# Fitting a nanobody to an ArsR-family regulator

How does a binder cover oily side chains when charged ones lie right beside them? Hydrocarbon gains from leaving water, while a buried charge needs a partner. This site on an ArsR-family transcriptional regulator from Hyphomonadaceae poses that problem, with leucines and cysteines set among acids and lysines.

The target: MPNSKISPTPFPMDTSNLTNSRIGEAVDVMKALSNETRLKILCALLDGEKSVNQLAEYTNQLLPSVSQHLSKMRAADLVASRREAQTIYYRATEGIGHSVVEALCKFYKT

The starting nanobody: QLQLQESGPGLVKPSETLSLTCTVSGGSVLFPFMLNSWIRQPPGKGLEWIGHIYGGESTNYNPSLKNRVTISVDTSKNQFSLKLSSVTAADTAVYYCARIAILVGLIASRGQGTLVTVSS

Predicted starting complex, target first:
């Protein structure tokens, strides 16, 4: 008889603990982009840096709403900020933002 | 930082062709996420979309302006252009170039605008 060392259950199919999976980072990106306003903010920033006031104007949103959205997007590393004099500018970070929008455009652009 | 700047004559005679150029700096005129667009605002009126070009060739124009509109791209100068033929006084407006995000339909960048007056 096989001993208990050999399980009748197939070997584990989820190897995330063994492979140093980055699935958590991917989920955070998806959560941050699961909002109409945040997707609009990302798309606006693909065309260059914008201040919070510009993002509010361009998205037709209130400043506190835009600031909350930017905080969530920064936590997912989708945007970064810099200060120039009295103004804070936001930019889309390199990499994942461009790739997600590119994939979505293949199916949803008109 | 991406910037858009309109240039061209501010005065055009009736029946002639209005010609404007948008110079793109801080980024490429060919950007796959954006529609290079022309919009105008006649005095005391709302914004009117004129048309756009995607890539170097794919155009879409406002039906109310019909066959009078041509939009083109010059990649060597990083510019896109508007030609509006057979102008009348009704074409007097502030003209803006803009980049519209394809996925979401949002103006992502806009020039400062240039007044074009159609007058004898």
């Amino acid at each position: 008889m096989p001993n208990s060392k050999i399980s009748p259950t197939p070997f584990p199919m989820d190897t995330s603990n063994l492979t140093n999976s980055r699935i958590g980072e991917a989920v955070d990106v998806m959560k941050a982009l699961s909002n109409e306003t945040r997707l609009k903010i990302l798309c606006a920033l693909l065309d260059g840096e914008k201040s919070v006031n510009q993002l509010a104007e361009y998205t037709n949103q209130l400043l506190p709403s835009v600031s909350q959205h930017l905080s969530k997007m920064r936590a997912a590393d989708l945007v970064a900020s810099r200060r120039e004099a009295q103004t804070i500018y936001y930019r889309a970070t390199e990499g994942i933002g461009h790739s997600v929008v590119e994939a979505l455009c293949k199916f949803y652009k008109t | 930082q991406l910037q858009l700047q309109e240039s061209g004559p501010g005065l055009v005679k009736p029946s002639e062709t209005l010609s404007l150029t948008c110079t793109v700096s801080g980024g490429s005129v060919l950007f796959p996420f954006m529609l290079n667009s022309w919009i105008r605002q006649p005095p005391g009126k709302g914004l009117e979309w004129i048309g756009h070009i995607y890539g170097g060739e794919s155009t879409n124009y406002n039906p109310s302006l019909k066959n009078r509109v041509t939009i083109s791209v010059d990649t060597s100068k990083n510019q896109f252009s508007l030609k509006l033929s057979s102008v009348t006084a009704a074409d007097t407006a502030v003209y803006y170039c803009a980049r519209i995000a394809i996925l979401v339909g949002l103006i992502a960048s806009r020039g400062q605008g240039t007044l074009v007056t159609v007058s004898s």

Numbering is sequential along each chain and follows no antibody scheme. Every structure and outcome here is computed, and none is measured. Each round makes substitutions in the running best, initially the starting nanobody, and is judged against it.

## Round 1: L103I

Is L103I likely to harm binding? Yes, the predicted harm is large. Leu103, in the binder's CDR3 loop, nestles against target Leu39, Cys43, Leu104, Cys105 and Tyr108. Isoleucine branches nearer the backbone and may fit poorly in this version of the loop, but no reliable complex emerges to show how.

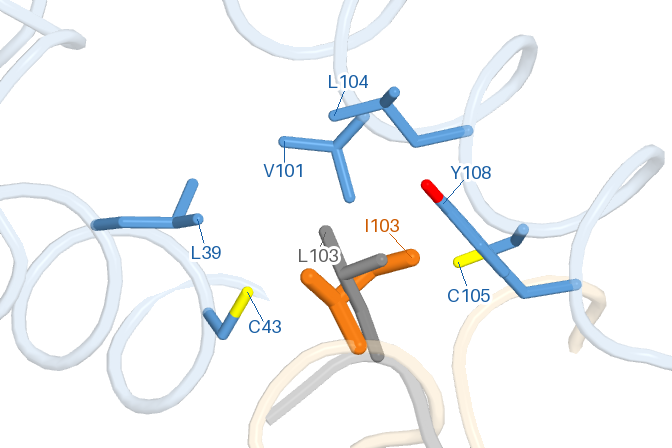
L103I near target Leu39, Cys43 and Tyr108, with the old side chain gray, the new one orange and target residues blue. These views use one predicted model apiece and draw its polar contacts as dashes; the description keeps to bonds found in a majority of the models.

## Round 2: F31H+L103I+I107M+S109R

Is F31H+L103I+I107M+S109R an upgrade or a downgrade? A steep predicted downgrade. Originally, CDR1's Phe31 meets target Leu46, while in CDR3 Ile107 grazes target Tyr58 and Ser109 hydrogen-bonds to target Asp47. The variant cannot be placed confidently. L103I alone already does that, so we learn little about its companions.

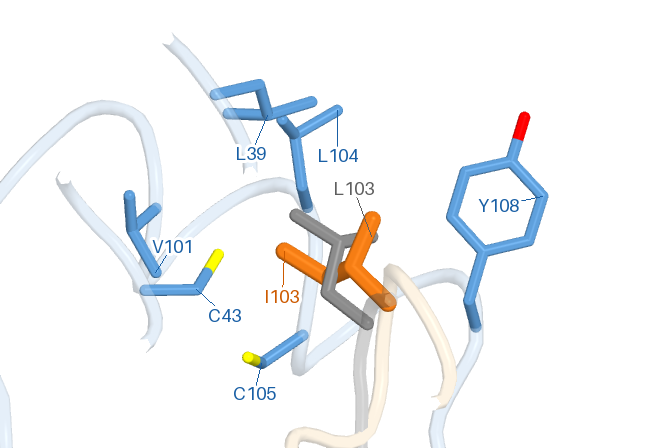
L103I beside target Leu104, Cys105 and Tyr108.

## Round 3: F33Q+R99K+V104M+A108E

Does F33Q+R99K+V104M+A108E send binding up, send it down or leave it flat? Far down, by prediction. CDR1's Phe33 lies against target Leu46, His98, Val101 and Glu102. In CDR3, Arg99 pairs with target Asp47, Val104 touches target Leu39, Lys40 and Cys43, and Ala108 meets target Ala44. With four contact residues altered and no trustworthy pose, blame cannot be assigned.

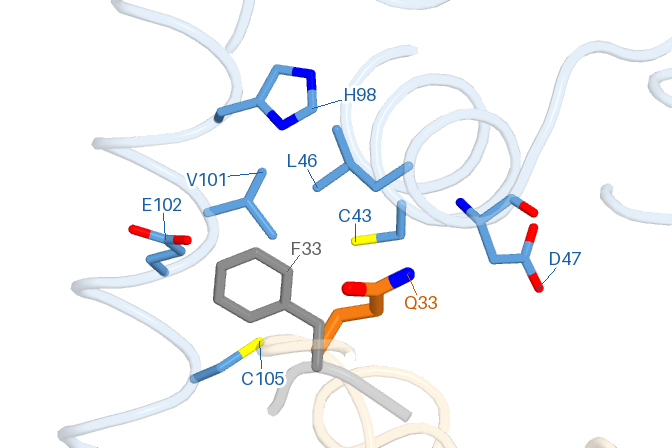
F33Q near target Leu46, His98, Val101 and Glu102.

## Round 4: L106M

Up, down or flat after L106M? Predicted binding goes up. CDR3's Leu106 touches target Lys40 and Thr59. Methionine keeps both and adds Ala44 and Tyr58, plausibly because its flexible, unbranched chain reaches farther. Binder Ile107 also settles against target Tyr58, and binder Ser109 gains a hydrogen bond to target Asp47's backbone. L106M is carried forward.

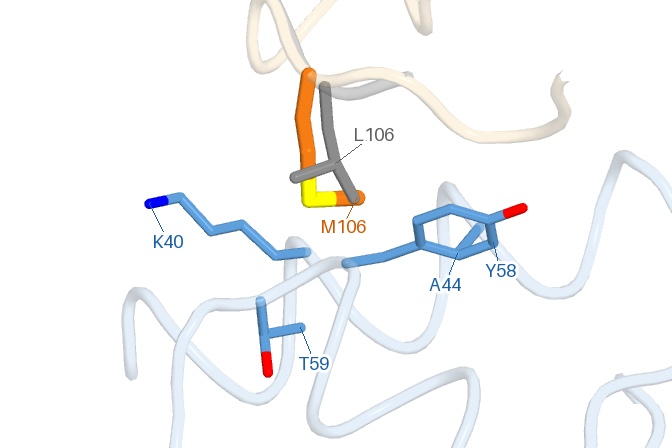
L106M among target Lys40, Ala44, Tyr58 and Thr59.

## Round 5: L103I

Suppose L103I is introduced now: is the binder poorer? No, it is predicted to be about as good. Binder Ile103 gives up target Leu39 and Cys43, keeps Leu104 and Cys105, and adds Tyr108. Binder Met106 apparently makes this once costly substitution tolerable, though the contacts do not show why. The running best keeps leucine.

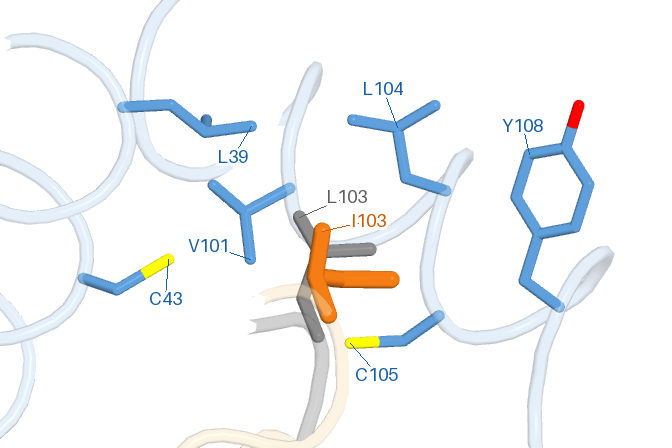
L103I with target Leu39, Cys43, Leu104 and Tyr108.

## Round 6: F31Y+M34F+I102L+M106L

Does F31Y+M34F+I102L+M106L bind more tightly than the running best? No, far less tightly in the prediction. In CDR1, Tyr31 only skims target Leu46 and Asp47, while Phe34 retains both. In CDR3, Leu102 adds target Cys105, but Leu106 loses target Ala44 and Thr59. Binder Arg110's salt bridge to target Glu57 also disappears. Undoing L106M may contribute, but is not isolated.

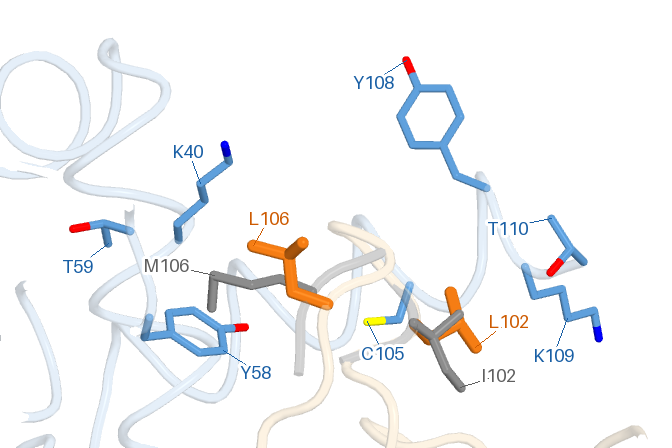
M106L and I102L near target Lys40, Tyr58, Cys105 and Lys109.

## Round 7: R99L

Is R99L likely to hurt binding? Yes, it is expected to hurt badly. Binder Arg99 forms a salt bridge with target Asp47. Leucine is shorter and uncharged, presumably depriving that acid of its charged partner, and no dependable pose remains.

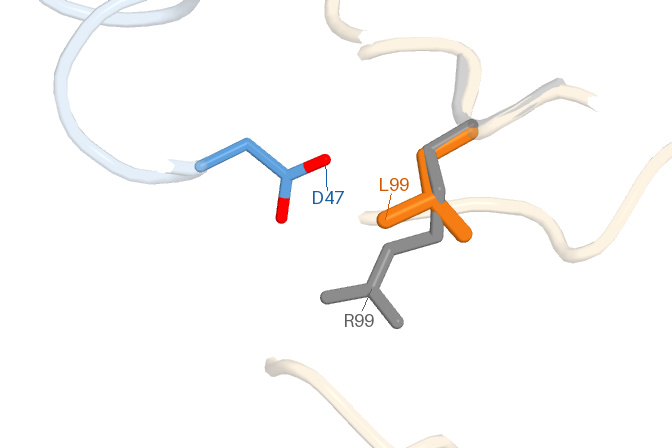
R99L beside target Asp47, with the variant laid onto the earlier design's pose.

## Round 8: F33L

Is F33L an upgrade or a downgrade? A predicted upgrade. Binder Leu33 keeps target His98 and Glu102 but releases Leu46. Elsewhere, binder Ile102's backbone gains hydrogen bonds with target Thr110, and binder Leu103 reaches target Val101. Perhaps the smaller side chain lets CDR3 seat better. F33L joins the running best.

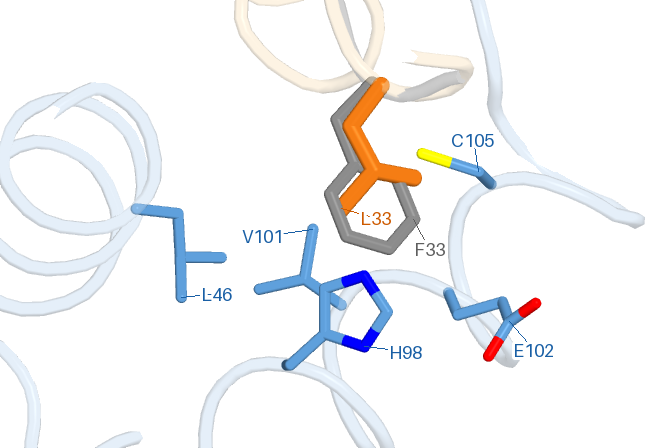
F33L near target Leu46, His98 and Glu102.

## Round 9: M106W

Which way does M106W move binding: up, down or flat? Sharply down, as modelled. Binder Trp106 keeps target Lys40 and hydrogen-bonds to target Tyr58's backbone, but loses methionine's packing against target Ala44, Tyr58 and Thr59. The rigid rings probably cannot follow this surface.

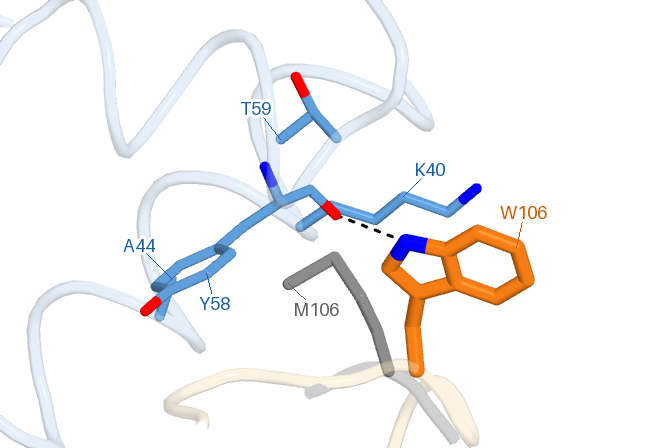
M106W among target Lys40, Ala44, Tyr58 and Thr59.

## Round 10: F31S+M34F+I102F+L103I

Up, down or flat after F31S+M34F+I102F+L103I? Up, in the prediction. Binder Ser31 has no lasting contact, while binder Phe34 preserves packing against target Leu46 and Asp47. In CDR3, Phe102 adds target Cys105 alongside Lys109 but loses the hydrogen bonds to target Thr110, and Ile103 retains only target Leu104, Cys105 and Tyr108. The new rings may bury more surface, though no substitution earns individual credit. All four are carried forward.

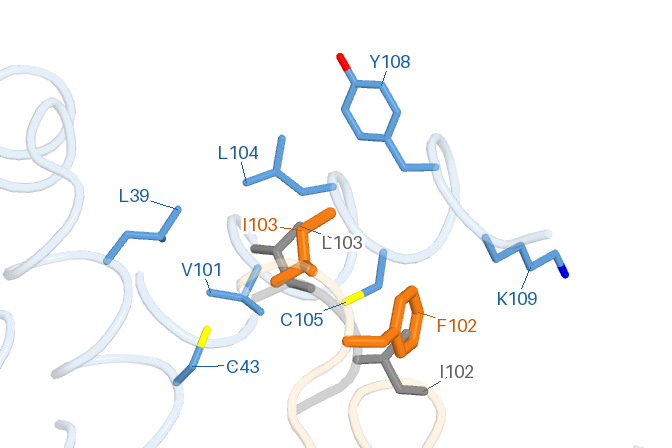
L103I and I102F near target Leu104, Cys105, Tyr108 and Lys109.

## Round 11: F34L+F102L+M106L+A108L

Suppose F34L+F102L+M106L+A108L is present: is the binder poorer? Yes, much poorer by prediction. Leucines replace both new rings, the binder's far-reaching Met106, and its small Ala108, whose backbone hydrogen-bonds to target Lys50. Lost packing or crowding could be responsible, but the complex is too uncertain to tell.

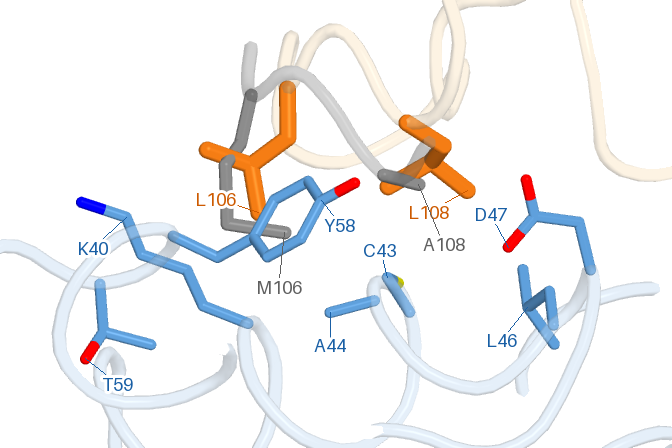
A108L and M106L near target Lys40, Ala44 and Tyr58.

## Round 12: S58N

Does S58N bind more tightly than the running best? No, predicted binding is about the same. Neither polar side chain at this CDR2 position touches the target consistently, which probably explains the indifference. Serine stays.

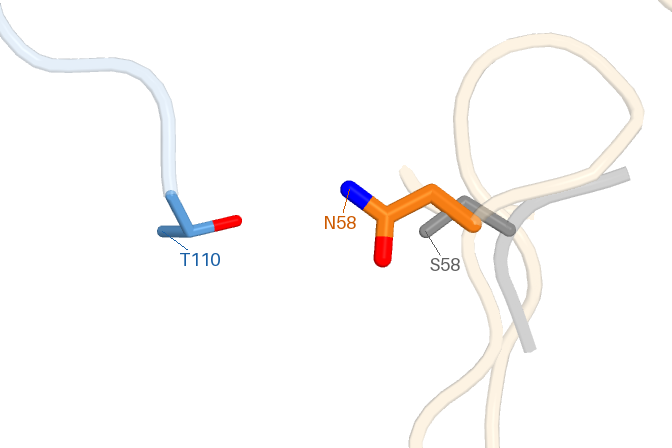
S58N shown with target Thr110.

## Round 13: V104E

Is V104E likely to harm binding? Yes, the computed loss is large. Binder Val104 sits against target Leu39, Lys40 and Cys43, and the glutamate variant finds no convincing placement. Despite the nearby lysine, burying a charge here probably costs too much.

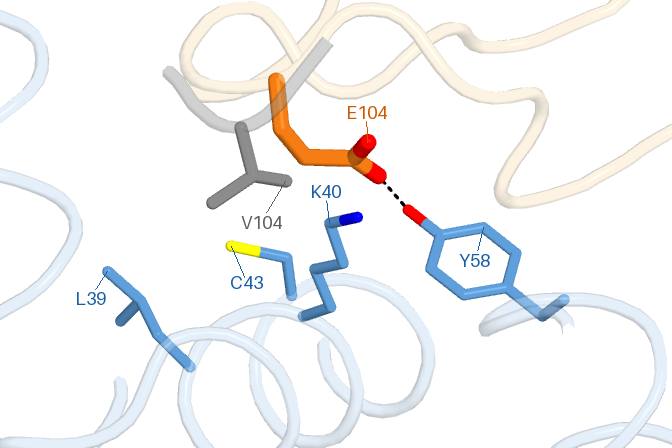
V104E beside target Leu39, Lys40 and Cys43.

## Round 14: P32A+L33M+F102L+S109D

Is P32A+L33M+F102L+S109D an upgrade or a downgrade? A predicted downgrade. Binder position 32 stays peripheral, and binder Met33 and Leu102 keep their predecessors' partners. Binder Asp109 gains a salt bridge to target Lys50, but replaces serine's hydrogen bonds to target Asp47 with a neighboring like charge. Repulsion is a plausible, unisolated cause.

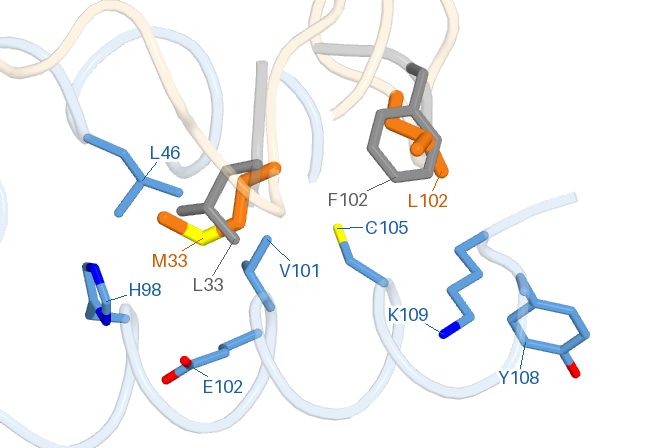
L33M and F102L near target Leu46, His98, Cys105 and Lys109.

## Round 15: F34M+F102L+I103L+M106L

Does binding go up, go down or stay flat with F34M+F102L+I103L+M106L? Down, as computed. Binder Met34 loses target Leu46, and binder Leu106 loses target Ala44 and Tyr58. Binder Leu103 trades target Tyr108 for Leu39 and Cys43, while binder Leu102 keeps the same partners. Thinner packing overall may explain the decline.

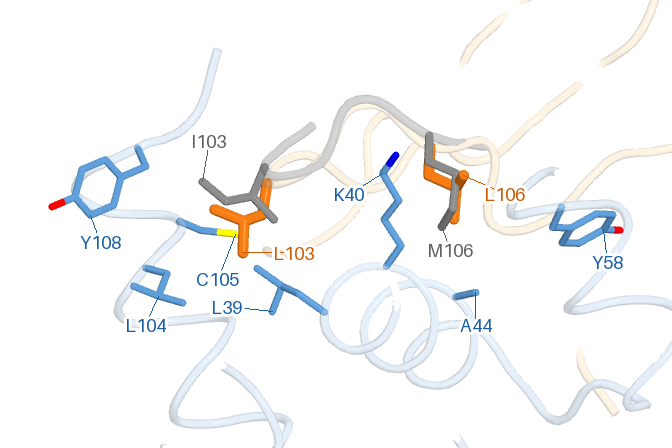
I103L and M106L near target Leu39, Ala44, Tyr58 and Tyr108.

## Round 16: V104S

Up, down or flat after V104S? Predicted binding falls steeply. Binder Ser104 merely brushes target Lys40 and loses Leu39 and Cys43, while binder Ile103 and Met106 also shed contacts. Serine and glutamate both fare badly, suggesting that this spot needs nonpolar bulk.

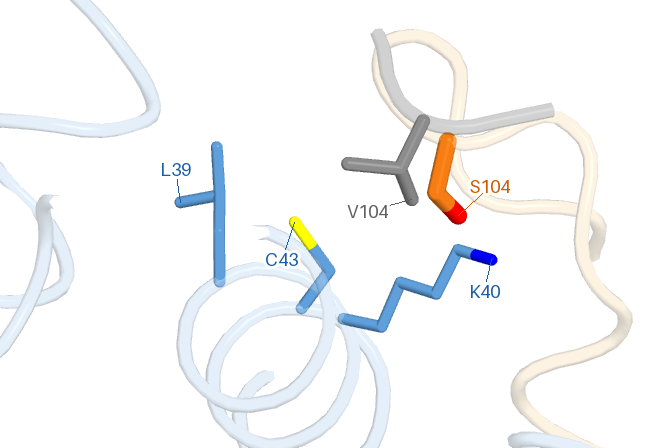
V104S beside target Leu39, Lys40 and Cys43.

## Round 17: R99L

Suppose R99L enters the present running best: is the binder poorer? Yes, it is again predicted to be far poorer. Without binder Arg99's salt bridge to target Asp47, no reliable complex emerges. The gains elsewhere apparently cannot replace it.

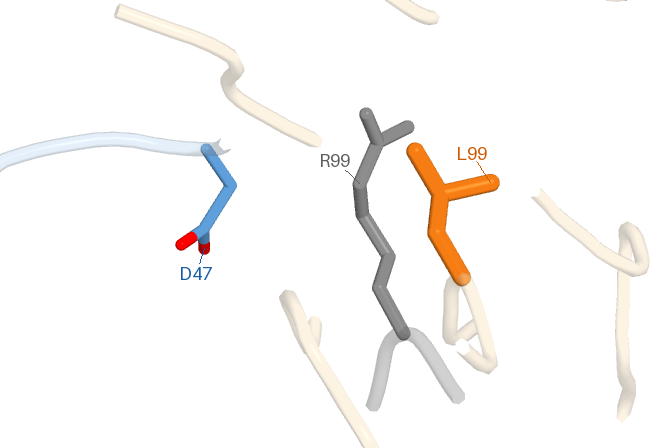
R99L beside target Asp47.

## What does this target want?

The overall best comes from round 10. It carries F31S+F33L+M34F+I102F+L103I+L106M and is predicted to bind far better than the start, with a confidently modelled interface.

Its sequence: QLQLQESGPGLVKPSETLSLTCTVSGGSVLSPLFLNSWIRQPPGKGLEWIGHIYGGESTNYNPSLKNRVTISVDTSKNQFSLKLSSVTAADTAVYYCARIAFIVGMIASRGQGTLVTVSS

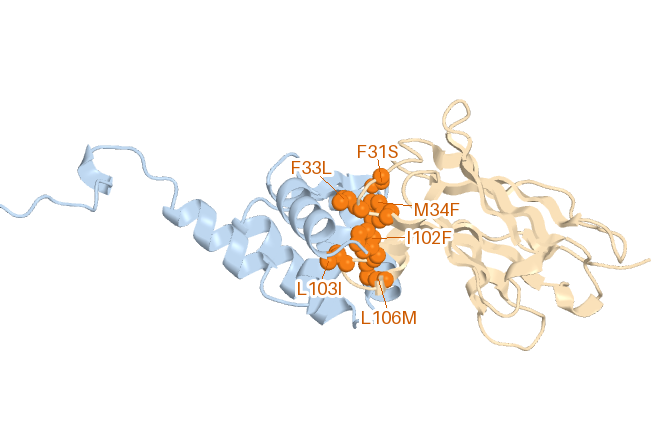
The final complex, with the target pale blue, the binder pale orange and side chains that differ from the start as orange spheres.

The predictions favor a hydrophobic CDR3 with closely matched shapes. Binder Val104 supplies compact hydrocarbon against target Leu39, Lys40 and Cys43, and flexible binder Met106 spans target Lys40, Ala44, Tyr58 and Thr59. In CDR1, leucine is favored over phenylalanine at position 33. Binder Phe34 covers target Leu46, and binder Phe102 and Ile103 cover the helix around target Cys105, although their benefit appears only as a group with F31S.

The predictions also favor polar partners for target Asp47: a salt bridge from binder Arg99 and hydrogen bonds from binder Ser109. On the binder, they disfavor leucine at 99, polar or charged side chains at 104, a bulky ring at 106 and, less certainly, an acid at 109. Isoleucine at 103 is costly in one background and tolerated in another, so each substitution is best judged alongside its neighbors.